The target was an HPr domain-containing protein from a Clostridiales bacterium.

Target sequence: MRELYVTLPDVQRVQKFVSTLTKLNGDFELVSGGHVLDARSLMGIFTLDLAHPILLRVYDESQPNINAMRPFLADGEEEIR

Starting nanobody, numbered sequentially along the chain: QVQLQESGGGLVQAGGSLRLSCAASGSISSIDGMGWYRQAPGKQRELVAAIVRGDDISYANSVKGRFTISRDNAANTVYLQMNSLKPEDTAVYYCNVVRRDSSGYLSDYWGQGTQVTVSS

Here is the predicted structure of the unmutated complex.
């Protein structure tokens, strides 16, 4: 399991993020404010505080999965291998 | 557990209106979001409208100005008023609820879906 911080500042970014995850294998979770959810849950994401970076748990750390998350990484988040 | 009961779908001519309803029952005290998705044949399921945390409302761009989501908090019921319907709105519409459990995990619950068909 790898942990990354992502930013999802608006509806369009959230929709792109979820659409990206739908094409990937493995489990992804978002963690914010004491809430944990399936990162593919679009409704669930809108319940989170989207003004701040959100912790993403990537359970399948394959290179395609990690690479697909790059457009969403928070500023200052380093590339993870 | 949350049970969802949907109603209001059907066949309508382009330019017409329909109103969908979805009543939530069961373990409803920790519902954090309610809304509607749709899925047309050969397409991915997409968000249509959502109400989260109080009255924070979101719409898909394709339905803004035509669809209105609302809720009755006392009845734990969400509504979708669909006006100016187009053939492109033809889909199965699903009610969705997000509920937080005692450990803080958010889970989705889905209705069975209701068909909306818009003829030209």
């Amino acid at each position: 399991m790898r942990e990354l911080y992502v930013t999802l500042p608006d509806v369009q970014r959230v929709q792109k993020f979820v659409s990206t995850l739908t094409k990937l294998n493995g489990d992804f979770e978002l963690v914010s404010g004491g809430h944990v959810l399936d990162a593919r849950s679009l409704m669930g994401i809108f319940t989170l505080d989207l003004a701040h970076p959100i912790l993403l748990r990537v359970y399948d750390e394959s290179q395609p999965n990690i690479n697909a998350m790059r457009p969403f990484l928070a500023d200052g988040e380093e590339e993870i291998r | 557990q949350v049970q969802l009961q949907e109603s209001g779908g059907g066949l309508v001519q382009a330019g017409g209106s329909l109103r969908l309803s979805c009543a939530a029952s069961g373990s409803i005290s920790s519902i954090d979001g309610m809304g509607w998705y749709r899925q047309a044949p050969g397409k991915q399921r997409e968000l249509v409208a959502a109400i989260v945390r109080g009255d924070d409302i979101s719409y898909a761009n394709s339905v803004k100005g035509r669809f209105t989501i609302s809720r009755d908090n006392a009845a734990n019921t969400v509504y979708l008023q669909m006006n100016s319907l187009k053939p492109e709105d033809t889909a199965v519409y699903y009610c969705n609820v997000v509920r937080r459990d005692s450990s803080g995990y958010l889970s989705d619950y889905w209705g069975q879906g209701t068909q909306v068909t818009v003829s030209s």

All structures and binding outcomes described here were computed rather than measured.

## Candidate 1: D32H and R53I

The starting nanobody was the first template, the design on which swaps were made. D32H replaced a CDR1 aspartate resting on target Thr47, and R53I replaced a CDR2 arginine that hydrogen-bonded to the backbone of target Thr47 and Leu48. Predicted affinity fell. No reliable complex emerged, and neither swap could be singled out.

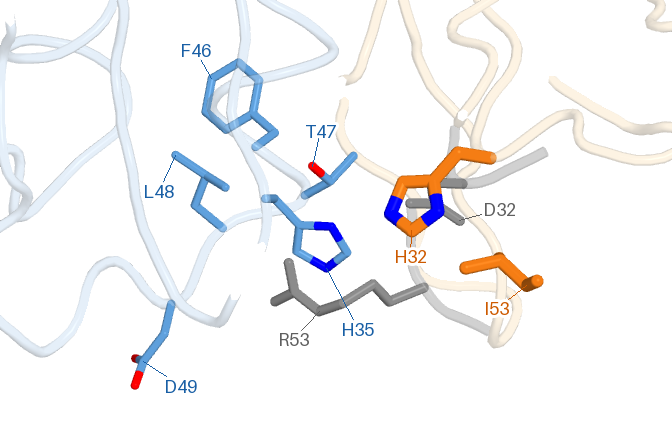
D32H and R53I near target Thr47 and Leu48, with old side chains gray, new ones orange and target residues blue. Throughout, dashed lines are the polar contacts of just the one model drawn; the description keeps to bonds found in a majority of the models.

## Candidate 2: R53L and D56E

R53L replaced the same backbone-binding arginine, while D56E changed a CDR2 residue with no lasting target contact. Predicted affinity was about the same, and the template stayed. Leu53 lay against target Thr47, and Glu56 remained unengaged. Nonpolar contact may have offset the lost hydrogen bonds.

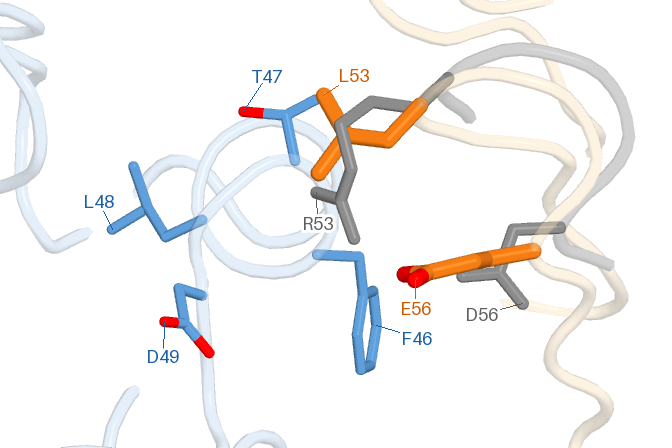
R53L and D56E with target Phe46, Thr47, Leu48 and Asp49.

## Candidate 3: V52L and Y105L

V52L enlarged a CDR2 valine touching target Phe46 and Thr47, and Y105L replaced a CDR3 tyrosine lying against target Val36 and Leu37. The calculation disfavored the pair. The binder could not be placed confidently, leaving the cause unresolved.

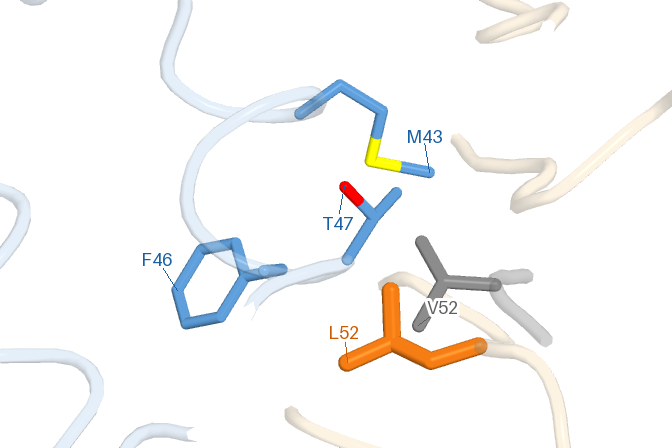
V52L beside target Met43, Phe46 and Thr47.

## Candidate 4: R100Y

R100Y replaced a CDR3 arginine that leaned on target His35 and hydrogen-bonded to it. Predicted affinity rose sharply, and this became the template. Tyr100 touched target His35, Leu37 and Thr47 and hydrogen-bonded to Thr47, although binder Val98 lost contact with target Gly44. The tyrosine probably helped by bridging the target's strand and helix, with a flat ring for packing and a hydroxyl for polar contact.

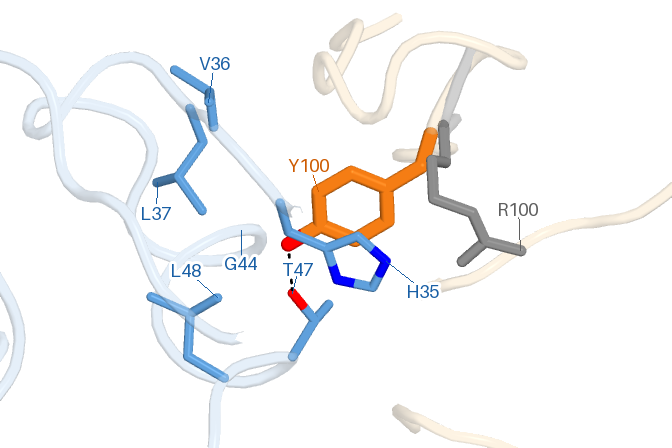
R100Y among target His35, Leu37 and Thr47.

## Candidate 5: Y100W

Y100W put a larger ring in place of the tyrosine spanning target His35, Leu37 and Thr47. The result was a far poorer predicted binder. Trp100 kept a hydrogen bond to target Thr47 and touched His35, Val36, Leu37 and Leu48, but binder Asp108 lost its hydrogen bond to target Ser41. The extra bulk may have shifted CDR3, at a cost the wider contact did not repay.

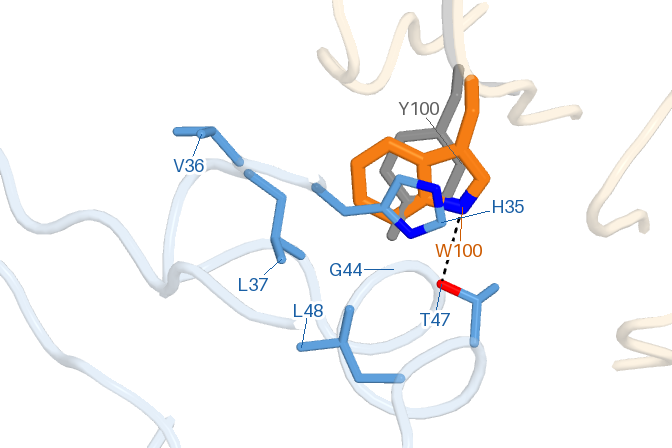
Y100W with target His35, Val36, Leu37, Thr47 and Leu48.

## Candidate 6: V52D

V52D introduced a charge where the CDR2 valine met target Phe46 and Thr47. By the model, this candidate was much less likely to bind. Asp52 only grazed those residues. Binder Ser58 gained contact with target Phe46, but target Thr47 lost its backbone hydrogen bond from binder Arg53 and its packing against binder Tyr100. A carboxylate is costly to strip of water and probably suited this largely nonpolar patch badly.

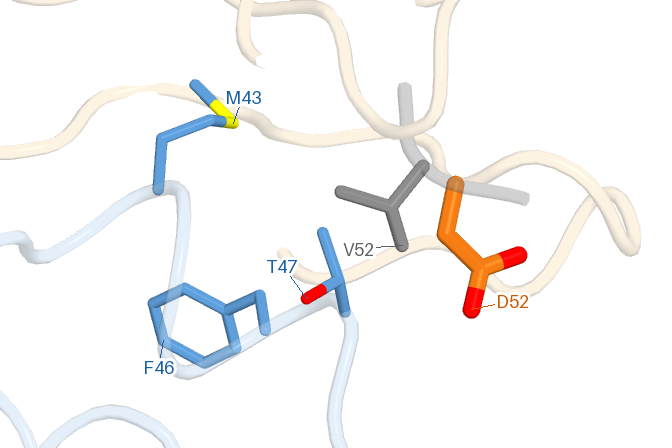
V52D facing target Met43, Phe46 and Thr47.

## Candidate 7: M34I and L106V

M34I changed a CDR1 methionine that brushed target Met43. L106V shortened a CDR3 leucine that rested on target Leu37 and shared a backbone hydrogen bond with target Val36. The pair was strongly disfavored by the calculation. With no dependable pose, the loss could not be traced to a contact or to either swap.

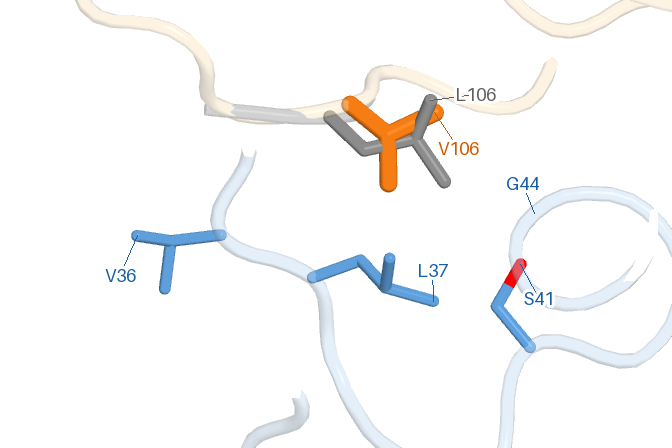
L106V near target Val36, Leu37, Ser41 and Gly44.

## Candidate 8: R53G and Y100R

R53G removed the side chain that, in this template, hydrogen-bonded to the backbone of target Phe46, Thr47 and Leu48. Y100R reverted the tyrosine contacting target His35, Leu37 and Thr47. Predicted affinity fell steeply. Gly53 made no stable contact and Arg100 engaged only target His35, though binder Tyr105 gained contact with target Leu37. Given candidate 4, losing the tyrosine likely explained much of the fall.

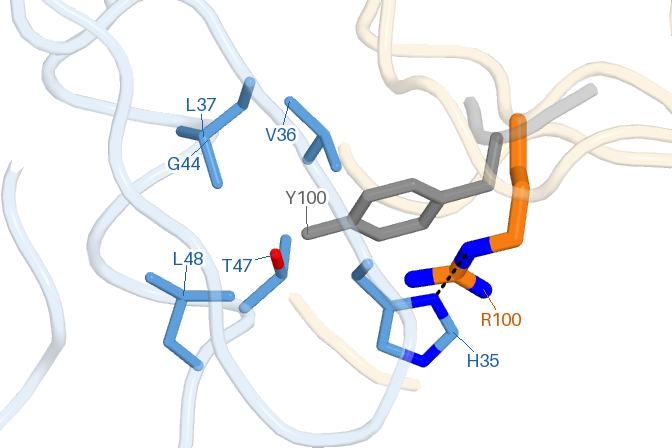
Y100R with target His35, Leu37 and Thr47.

## Candidate 9: R53Y and Y100N

R53Y put a ring in place of the arginine bonded to the target backbone, and Y100N put a small amide in place of the bridging tyrosine. Together they were expected to reduce affinity greatly. No trustworthy pose was found. Asparagine may have been too short to bridge strand and helix, but its effect was not isolated.

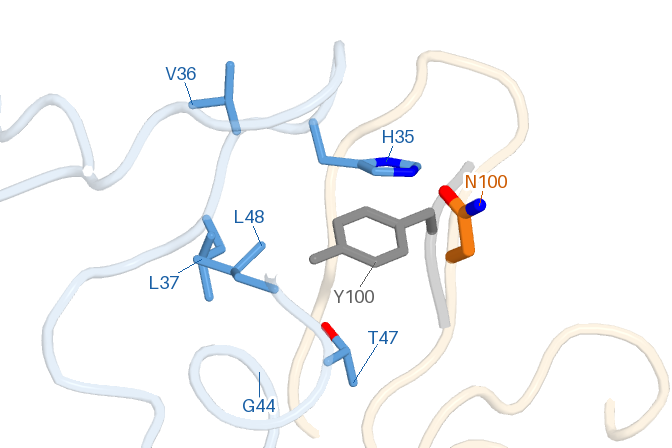
Y100N near target His35, Leu37 and Thr47.

## Candidate 10: R53N and D108E

R53N shortened the residue bonded to the backbone of target Phe46, Thr47 and Leu48, and D108E lengthened a CDR3 aspartate hydrogen-bonded to target Ser41. The calculation favored this candidate, which became the template. Of those backbone bonds, Asn53 kept only the one to Thr47, while Glu108 preserved the bond to Ser41. The contacts did not explain the gain, and neither swap could be credited alone.

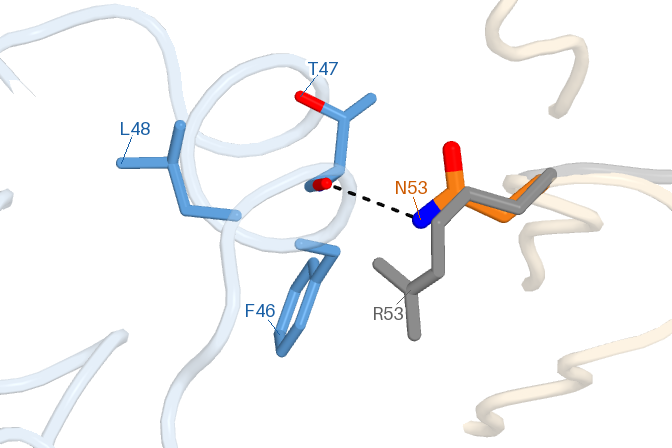
R53N beside target Phe46, Thr47 and Leu48.

## Candidate 11: Y100I

Y100I placed a branched aliphatic side chain where tyrosine touched target His35, Leu37 and Thr47. The model rated binding much less likely and gave no reliable complex. Isoleucine lacks both the ring and the hydroxyl, so hydrophobicity alone was apparently insufficient here.

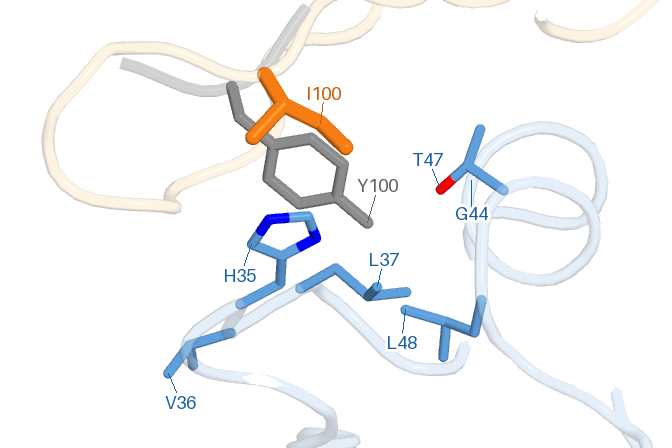
Y100I among target His35, Leu37 and Thr47.

## Candidate 12: I31F

I31F changed a CDR1 isoleucine with no consistent target contact. Predicted affinity hardly moved, and the swap was not kept. Phe31 was equally unengaged, which probably explained the neutral result.

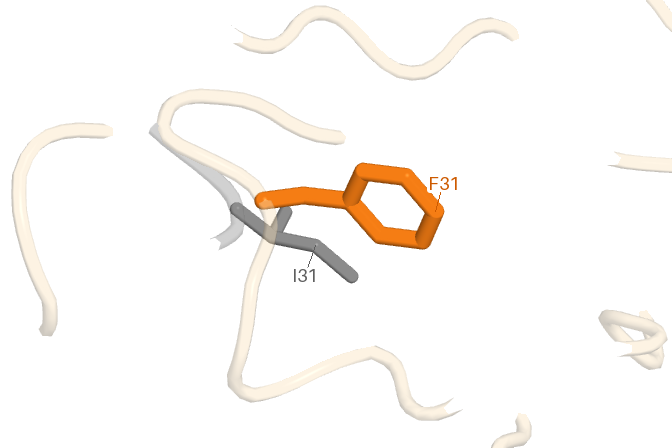
I31F, with no target residue close enough to draw.

## Candidate 13: L106M

L106M exchanged the CDR3 leucine on target Leu37 for a more flexible methionine. This was about as good a predicted binder as the template, which stayed. Met106 kept that contact and the backbone bond to target Val36, and also reached target Gly44. Binder Tyr100 lost contact with target Leu37, so gain and loss may have cancelled.

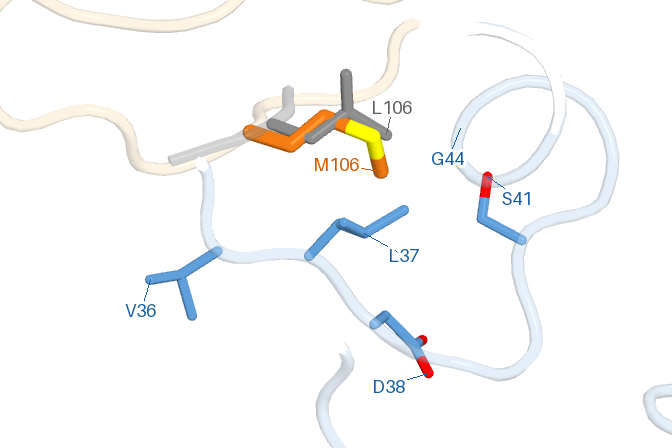
L106M with target Val36, Leu37 and Gly44.

## Candidate 14: G35L

G35L added a side chain to a CDR1 glycine in faint contact with target Met43. Predicted affinity dropped sharply, and the binder's placement became uncertain. Leucine may have filled space that the target methionine needed.

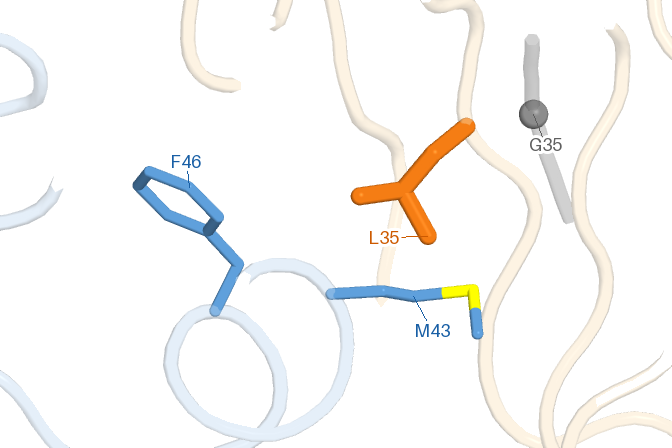
G35L near target Met43 and Phe46.

## Candidate 15: S58I and S103R

S58I replaced a CDR2 serine lacking steady target contact, and S103R replaced a CDR3 serine that skimmed target Gly34. The pair was expected to enhance affinity and was carried into the template. Ile58 settled against target Phe46, whereas Arg103 still only skimmed Gly34. Added hydrophobic contact was a plausible reason, though the swaps were not tested separately.

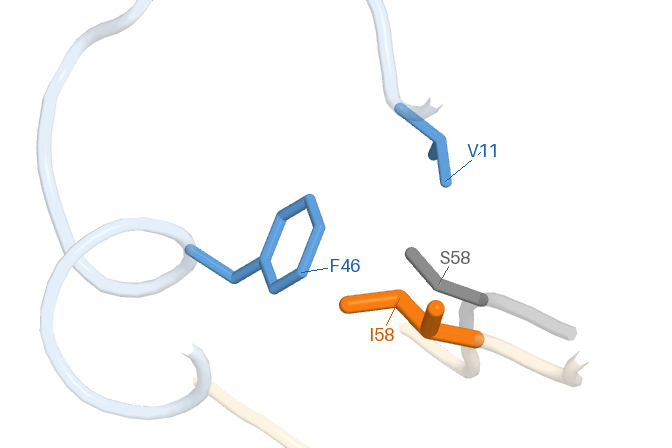
S58I beside target Val11 and Phe46.

## Candidate 16: N53S

N53S shortened the CDR2 asparagine that touched target Thr47 and hydrogen-bonded to its backbone. The calculation showed no clear preference, so Asn53 stayed. Ser53 kept the bond without the packing, suggesting that this packing added little.

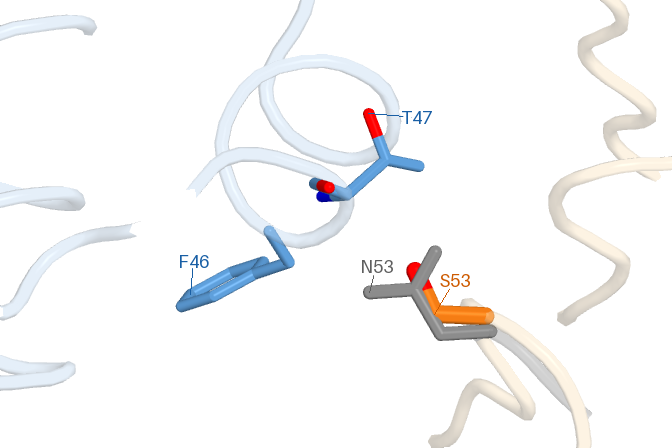
N53S next to target Phe46 and Thr47.

## Candidate 17: Y100W and E108F

Y100W enlarged the tyrosine on target His35, Leu37 and Thr47, and E108F replaced the glutamate bonded to target Ser41. The candidate was a much poorer predicted binder. Trp100 made the same contacts as in candidate 5, and Phe108 scarcely reached Ser41, although binder Ile58 gained contact with target Val11. Both tryptophan candidates lost the Ser41 bond, which may have contributed, but the two swaps' shares here were unknown.

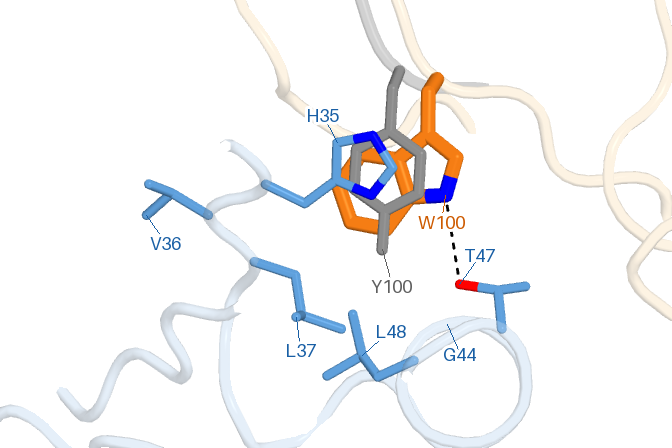
Y100W among target His35, Val36, Leu37, Thr47 and Leu48.

## Final design

Candidate 15 was the best overall and a far better predicted binder than the start, with a confidently modelled interface. It carried R53N, S58I, R100Y, S103R and D108E.

Final sequence: QVQLQESGGGLVQAGGSLRLSCAASGSISSIDGMGWYRQAPGKQRELVAAIVNGDDIIYANSVKGRFTISRDNAANTVYLQMNSLKPEDTAVYYCNVVRYDSRGYLSEYWGQGTQVTVSS

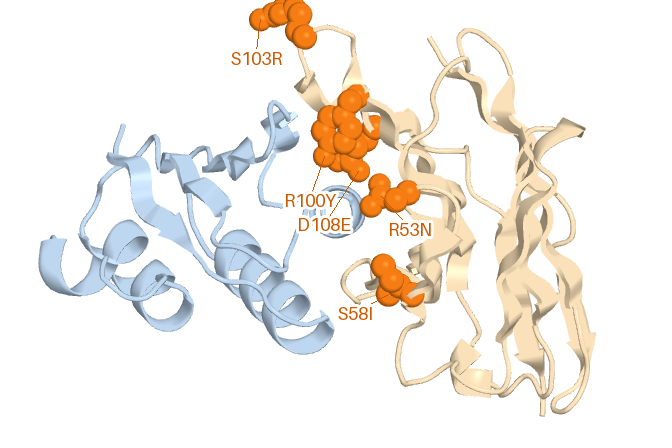
The final complex, with the target pale blue, the binder pale orange and side chains that differ from the start as orange spheres.

The predictions most clearly favored tyrosine at binder position 100, linking target His35 and Leu37 in the strand to Thr47 in the helix. Along that strand, binder Gly104 and Leu106 made backbone hydrogen bonds with target Val36, and either leucine or methionine at 106 covered target Leu37. Favored designs kept an acidic residue at 108 bonded to target Ser41.

On the helix, the predictions favored nonpolar side chains around target Phe46, supplied by binder Leu47, Val52 and Ile58. Target Met43 sat among binder Tyr37, Ala50, Asn96 and Val98, with binder Gly35 probably leaving it room. Binder position 53 was more permissive, with asparagine and serine both reaching the backbone of target Thr47.

By the model, the binder changes to avoid were tryptophan, isoleucine or arginine at 100, aspartate at 52 and a bulky residue such as leucine at 35.